The target was a toxin from Sphingomonas, or possibly one domain of it: MRLELSREAQADLDDIRDYSVAQFGVPRAIAYLDAVEQAFRRVLDFPEIGAVRPELAGVRSLGCQQHRLFYTVDGETIRIVRILHKAMDVEQWL

Its site combined strand residues Leu3 and Leu5 with a helical surface spanning Gln10 to Leu44. The starting binder was an antibody Fv: VH: QVQLQESGPGLVKPSETLSLTCAVSGHSIDYFFYWGWIRQPPGRGLEWIGSISYNGNAYTNPSLKSRATISVDTSKNQFSLKLNSVTAADTAVYYCARERQLTGHIDYWGQGTLVTVSS VL: DIQLTQSPSFLSASVGDRVTIICRASQGISIDLAWYQQKPGKAPKLLIYAIEILQSGVPSRFSGSGSGTEFTLTISSLQPEDFATYYCQQSKGYLWTFGQGTKVEIK

A model of the two together, with the target as the first chain:
């Protein structure tokens, strides 16, 4: 399985990093980002681990700390579409 | 255990192309790292040449952008450097490196290979 | 381009001394600041990443600190195996740059 991030997901990850450093300092920000990376590895190992989102065709979601990963599986490719805070209304960003 | 090994000619003539390959073992070339080339002229400091993602997206030092090409072959677990139109100023030890994407640091270096540009 | 300038470029110290090396960036950088040790004829070795996180296997006498444009590597009690050249490195904006290096010699 191959992993790809959309442009938007990469921006989401950059925003998470910047926010975490500002609010919690370096060691805790790195721990948070490591947890996000581990969630990516779990999706690679188990592509169907995320809950199906029936309102979003082909999209699955997986919780990771205070965020959700939104991803699609297309053949051998997993595409991370967005990484959104759990408080965000997912239907408005799609 | 992750290991990186440079290979290529140790002597290159002026105006020709320097070509190096880095073989990666103990870890697959994957999303979580960038794969870089760094050089060090004898008695001088470290200079980043460029880095590449496993998807083939390359980033290159602006001072070398017109001459340097970095490529990746995930099926062989290798990545490569070509540096065109070399001069004596390109004489250096060349290192390949694994760069952690989240923090930008190099956690593994190759042993380095000296490339001499001489007639 | 972000330039990194190290201070001092050269220092001589005795075993047991506290050694401080400063890395100054030409503009603010985030957490993408690392320190490497290089001995003659060897590849560089990672000491510290993300400003202050000690790499596994690196002695606790090494520490890092700083923010914004100024960063510090400290060796709390210099050992004979610590004479080497030290480099800082940053990677903001997908441009990796190194400081010019600091050579530490033992008196």
């Amino acid at each position: 399985m191959r992993l790809e991030l959309s442009r938007e997901a990469q921006a989401d990850l950059d925003d998470i990093r910047d926010y975490s450093v500002a609010q919690f300092g370096v060691p805790r920000a790195i721990a948070y980002l490591d947890a996000v990376e581990q969630a990516f590895r779990r999706v690679l190992d188990f592509p169907e681990i995320g809950a199906v989102r029936p309102e979003l065709a082909g999209v699955r979601s997986l919780g990771c700390q205070q965020h959700r990963l939104f991803y699609t599986v297309d053949g051998e490719t997993i595409r991370i579409v967005r990484i959104l805070h759990k408080a965000m209304d997912v239907e408005q960003w799609l | 255990q992750v290991q990186l090994q440079e290979s290529g000619p140790g002597l290159v003539k002026p105006s020709e192309t320097l070509s190096l390959t880095c073989a990666v073992s103990g870890h697959s070339i994957d999303y979580f790292f960038y794969w870089g080339w760094i050089r060090q002229p004898p008695g001088r400091g470290l200079e980043w040449i460029g880095s590449i993602s496993y998807n083939g997206n390359a980033y290159t030092n602006p001072s070398l952008k017109s001459r340097a090409t970095i490529s990746v072959d995930t099926s062989k677990n290798q990545f490569s450097l070509k540096l065109n139109s070399v001069t004596a100023a390109d004489t250096a030890v060349y290192y390949c490196a694994r760069e952690r994407q989240l923090t930008g640091h190099i956690d593994y270096w190759g042993q380095g290979t000296l490339v001499t540009v001489s007639s | 381009d972000i330039q990194l300038t190290q201070s001092p470029s050269f220092l001589s110290a005795s075993v047991g001394d506290r050694v401080t090396i400063i890395c100054r960036a030409s503009q603010g950088i985030s957490i993408d600041l690392a320190w490497y040790q290089q001995k003659p004829g060897k590849a560089p070795k990672l000491l510290i990443y993300a400003i202050e996180i000690l790499q596994s296997g690196v002695p606790s006498r090494f520490s890092g600190s700083g923010s914004g444009t100024e960063f510090t590597l400290t060796i709390s009690s210099l050992q004979p195996e610590d004479f080497a050249t030290y480099y800082c490195q940053q990677s903001k904006g997908y441009l990796w740059t190194f400081g010019q290096g600091t050579k530490v010699e033992i008196k």

Numbering is sequential along each chain; binder residues are marked VH or VL, and unmarked residues are the target's. All structures and binding effects were computed, not measured. Each variant was compared with the template, the best design so far.

## Variant 1

VH L102Y/VL Y94P replaced a leucine lying against Leu33 and Glu37 and a tyrosine without stable contacts. The pair was predicted to be neutral and was not kept. VH Tyr102 traded those contacts for a backbone hydrogen bond with Arg17, perhaps an even exchange.

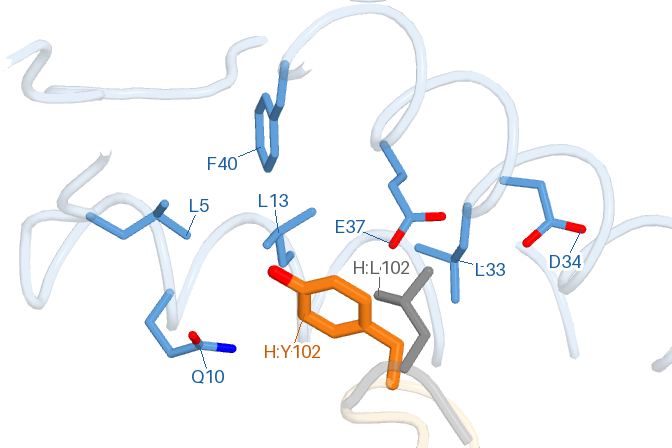
VH L102Y near Leu33 and Glu37, with the old side chain gray, the new orange and target residues blue. These views use one predicted model apiece and draw its polar contacts as dashes; a bond that most other predictions lack is treated as absent in the text.

## Variant 2

VL E52D shortened a CDR-L2 glutamate resting on Val26 and Pro27. The calculation strongly disfavored it, and it was dropped. No reliable pose emerged, so any explanation is tentative: aspartate keeps the charge but offers this nonpolar patch less hydrocarbon.

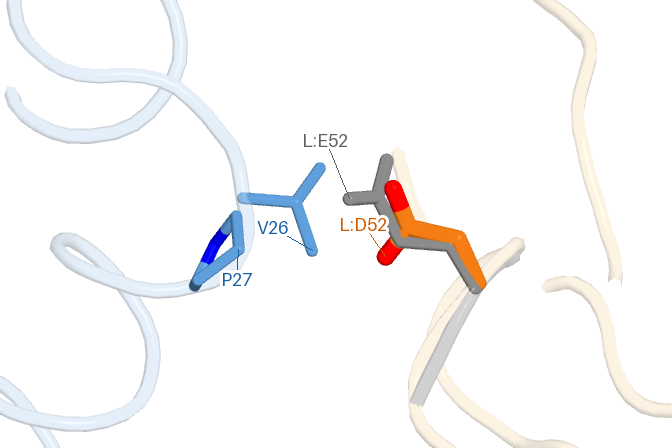
VL E52D laid onto the earlier pose, with Val26 and Pro27.

## Variant 3

VL S30N/I31N altered a serine without lasting contacts and an isoleucine touching Val21 and Val26. This variant underperformed badly in silico and was discarded. VL Asn31 only grazed Val26, the pose shifted, and VH Tyr31 left Leu3 and Phe40. Lost hydrophobic packing was a plausible cause, though neither mutation was tested alone.

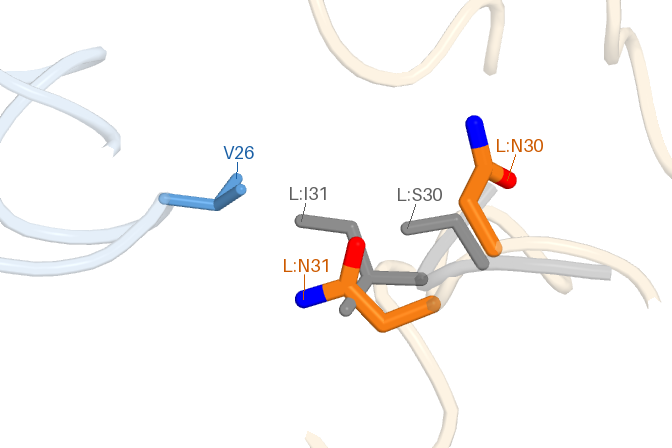
VL S30N/I31N near Val26, with the old binder laid onto the new pose.

## Variant 4

VH F32M/Y54D removed a phenylalanine nestled among Leu3, Glu37, Phe40, Arg41 and Leu44, and a tyrosine hydrogen-bonded to the Leu3 backbone. Predicted to be deleterious, the pair was set aside. VH Met32 merely brushed Glu37, a loss that probably outweighed the new salt bridge between VH Asp54 and Arg2.

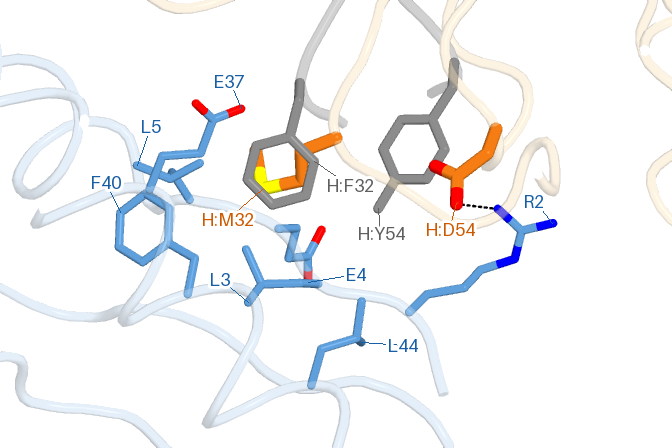
VH F32M/Y54D with Arg2, Leu3, Glu37, Phe40 and Leu44.

## Variant 5

VL E52M changed the glutamate on Val26 and Pro27. It was predicted to be beneficial and became the template. Methionine kept both contacts, although VL Asp32 lost its salt bridge to Arg17. A long, uncharged side chain likely suited the patch because it avoided partly burying a carboxylate.

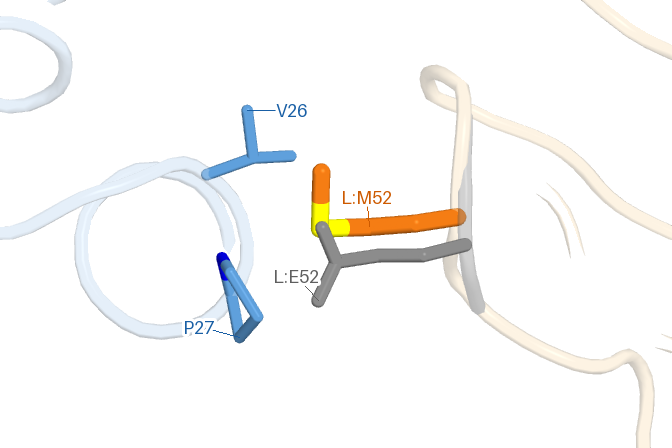
VL E52M beside Val26 and Pro27.

## Variant 6

VH Y31W/Y54D replaced two tyrosines, the first against Leu3, Leu5 and Phe40, the second against Arg2 and the Leu3 backbone. The pair outperformed the template in silico and succeeded it. VH Trp31 also reached Leu13, as did VH Leu102, and the Arg17 salt bridge returned, while VH Asp54 made little contact. The larger ring may have covered the hydrophobic surface better, but its contribution was not isolated.

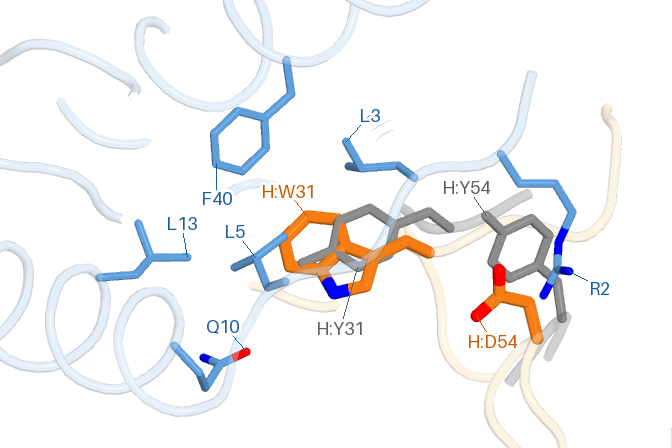
VH Y31W/Y54D with Arg2, Leu3, Leu5, Leu13 and Phe40.

## Variant 7

VL G93S/Y94L changed two CDR-L3 residues that had no persistent target contact. The calculation favored the pair, making it the template. Neither new residue engaged the target, so direct contacts did not explain the gain. VH Thr103 met Ile30 and VH Leu102 left Leu33, possibly reflecting an indirect adjustment of CDR-H3.

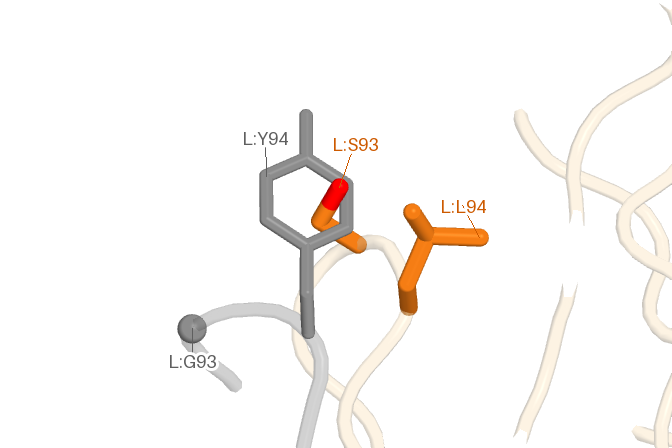
VL G93S/Y94L with the old binder laid onto the new pose and no target residue near enough to draw.

## Variant 8

VH W31F/VL M52E shrank the ring on Leu3, Leu5 and Phe40 and restored glutamate at Val26 and Pro27. The combination was expected to hurt and was rejected. VH Phe31 kept those contacts and added Glu4, but VL Glu52 lost Pro27, VH Phe32 lost Leu3 and VH Leu102 lost Leu13. The returning charge probably contributed, consistent with variant 5.

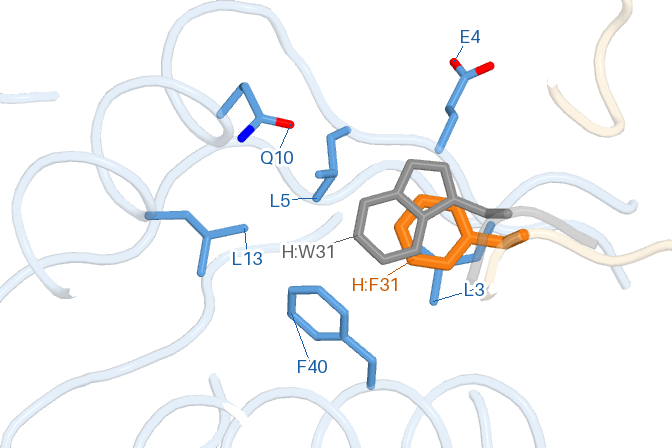
VH W31F with Leu3, Glu4, Leu5 and Phe40.

## Variant 9

VH N55S shortened a CDR-H2 asparagine that no longer contacted the target consistently. It was predicted to be neutral, and the template stood. Serine just skimmed Arg2, suggesting a peripheral position.

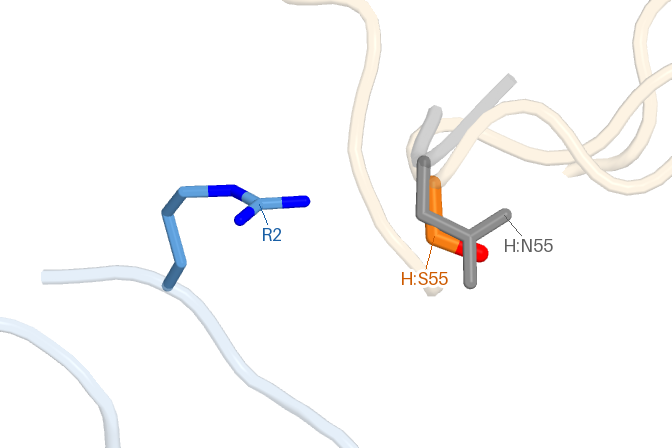
VH N55S near Arg2.

## Variant 10

VH F33Y/N55S combined that mutation with a hydroxyl on a phenylalanine that scarcely reached Arg41. The variant matched the template in silico and was not adopted. Contacts with Arg41 and Arg2 were both marginal, probably too slight to matter.

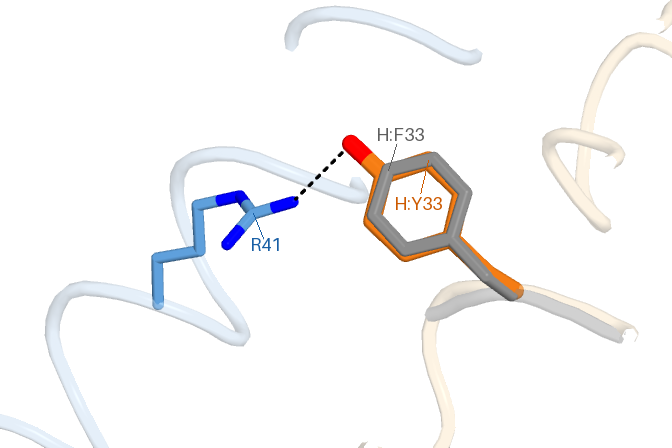
VH F33Y near Arg41.

## Variant 11

VH F33Y/VL I53V altered the ring near Arg41 and trimmed an isoleucine lying on Val26 and Pro27. The pair was expected neither to help nor to hurt and was left out. VL Val53 only grazed Val26 and Ile30; neighboring VL Met52 may have covered the patch sufficiently.

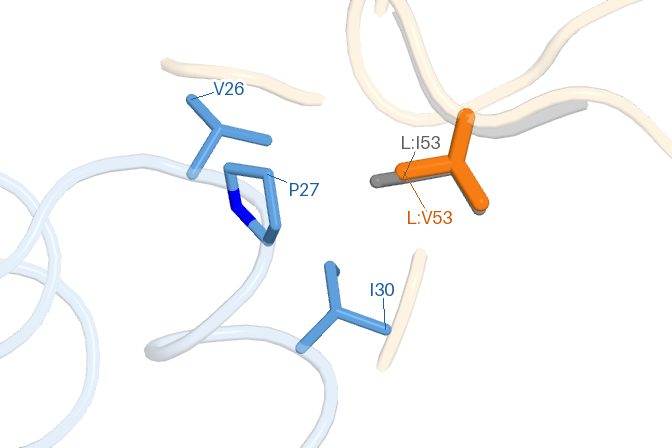
VL I53V with Val26, Pro27 and Ile30.

## Variant 12

VH L102Y, now alone, enlarged the CDR-H3 leucine touching Leu13 and Glu37. The calculation disfavored it, so leucine stayed. Tyrosine kept Leu13 but lost Glu37, and the Arg17 hydrogen bond of variant 1 was absent, perhaps leaving nothing to offset the loss.

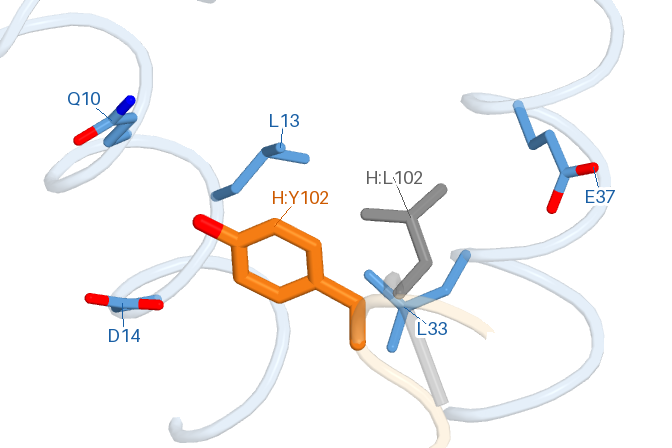
VH L102Y with Leu13 and Glu37.

## Variant 13

VH F33Y alone modified the phenylalanine at the fringe of Arg41. Again predicted to be neutral, it was not retained. The contact stayed faint, and the hydroxyl apparently found no partner on the target.

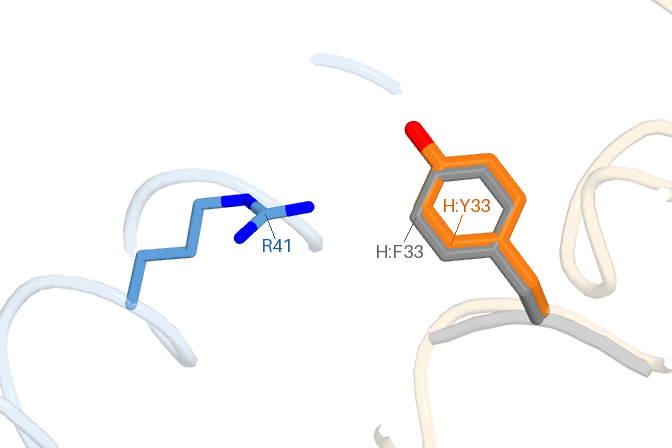
VH F33Y beside Arg41.

## Variant 14

VH F32K/VL I31L replaced the phenylalanine among Leu3, Glu37, Phe40, Arg41 and Leu44, and the isoleucine on Arg17 and Val21. The pair was predicted to be strongly deleterious and was abandoned. VH Lys32 packed only against Glu37 and brought positive charge near Arg41; the pose shifted, and VH Arg100 lost its Asp34 salt bridge. Since VL Leu31 kept its contacts and added Val26, lysine was the likelier cause.

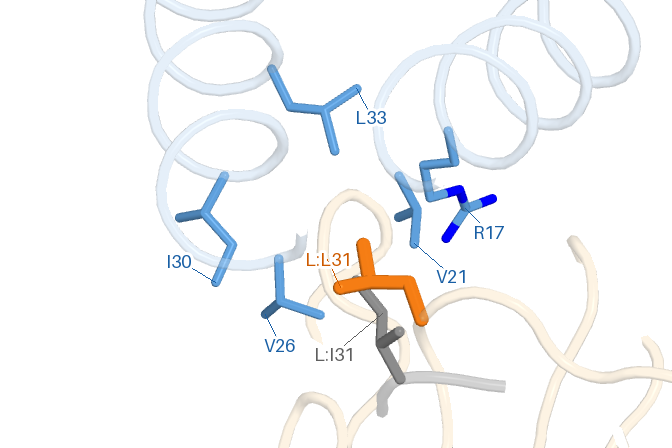
VL I31L with Arg17, Val21 and Val26.

## Variant 15

VL D32Y replaced the aspartate salt-bridged to Arg17. The calculation was indifferent, leaving the template unchanged. Tyrosine hydrogen-bonded to Arg17 and lay against it, apparently compensating for the lost ion pair, while VL Ile31 left Val21.

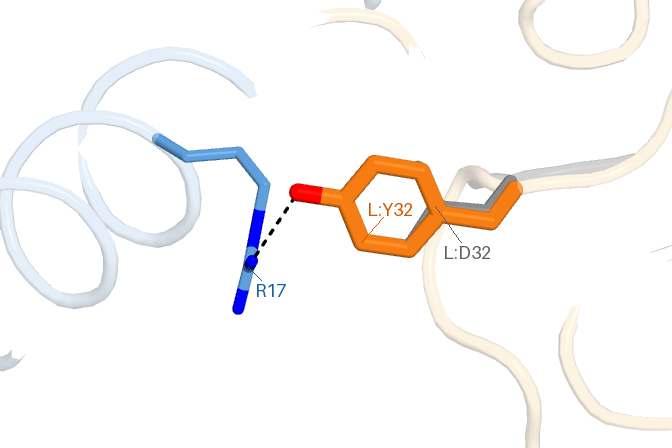
VL D32Y with Arg17.

## Final design and target preferences

Variant 7, carrying VH Y31W/Y54D and VL E52M/G93S/Y94L, was the best design. It far outperformed the start in silico, with a confidently predicted interface: VH: QVQLQESGPGLVKPSETLSLTCAVSGHSIDWFFYWGWIRQPPGRGLEWIGSISDNGNAYTNPSLKSRATISVDTSKNQFSLKLNSVTAADTAVYYCARERQLTGHIDYWGQGTLVTVSS VL: DIQLTQSPSFLSASVGDRVTIICRASQGISIDLAWYQQKPGKAPKLLIYAIMILQSGVPSRFSGSGSGTEFTLTISSLQPEDFATYYCQQSKSLLWTFGQGTKVEIK

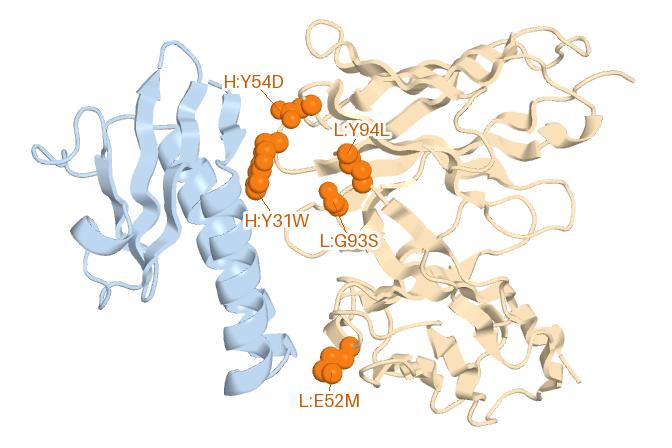
The final complex, with the target pale blue, the binder pale orange and side chains differing from the start as orange spheres.

The predictions favored hydrophobic coverage of two patches. At Leu3, Leu5, Phe40 and Leu44, they preferred designs with large aromatics, tryptophan at VH 31 and phenylalanine at VH 32. At Val21, Val26, Pro27 and Ile30, they preferred nonpolar side chains, most clearly methionine at VL 52, alongside isoleucine at VL 31. Between the patches, VH Leu102 covered Leu13, VH Arg100 paired with Asp34 and Glu37 (it was never varied), and Arg17 accepted aspartate or tyrosine at VL 32. The conservative mutations at VH 33, VH 55 and VL 53 mattered little.

The calculations argued against acidic residues at VL 52, tyrosine at VH 102 in the final template and, on evidence from paired mutations only, asparagine at VL 31 or loss of the aromatic ring at VH 32, especially to a positive charge beside Arg41.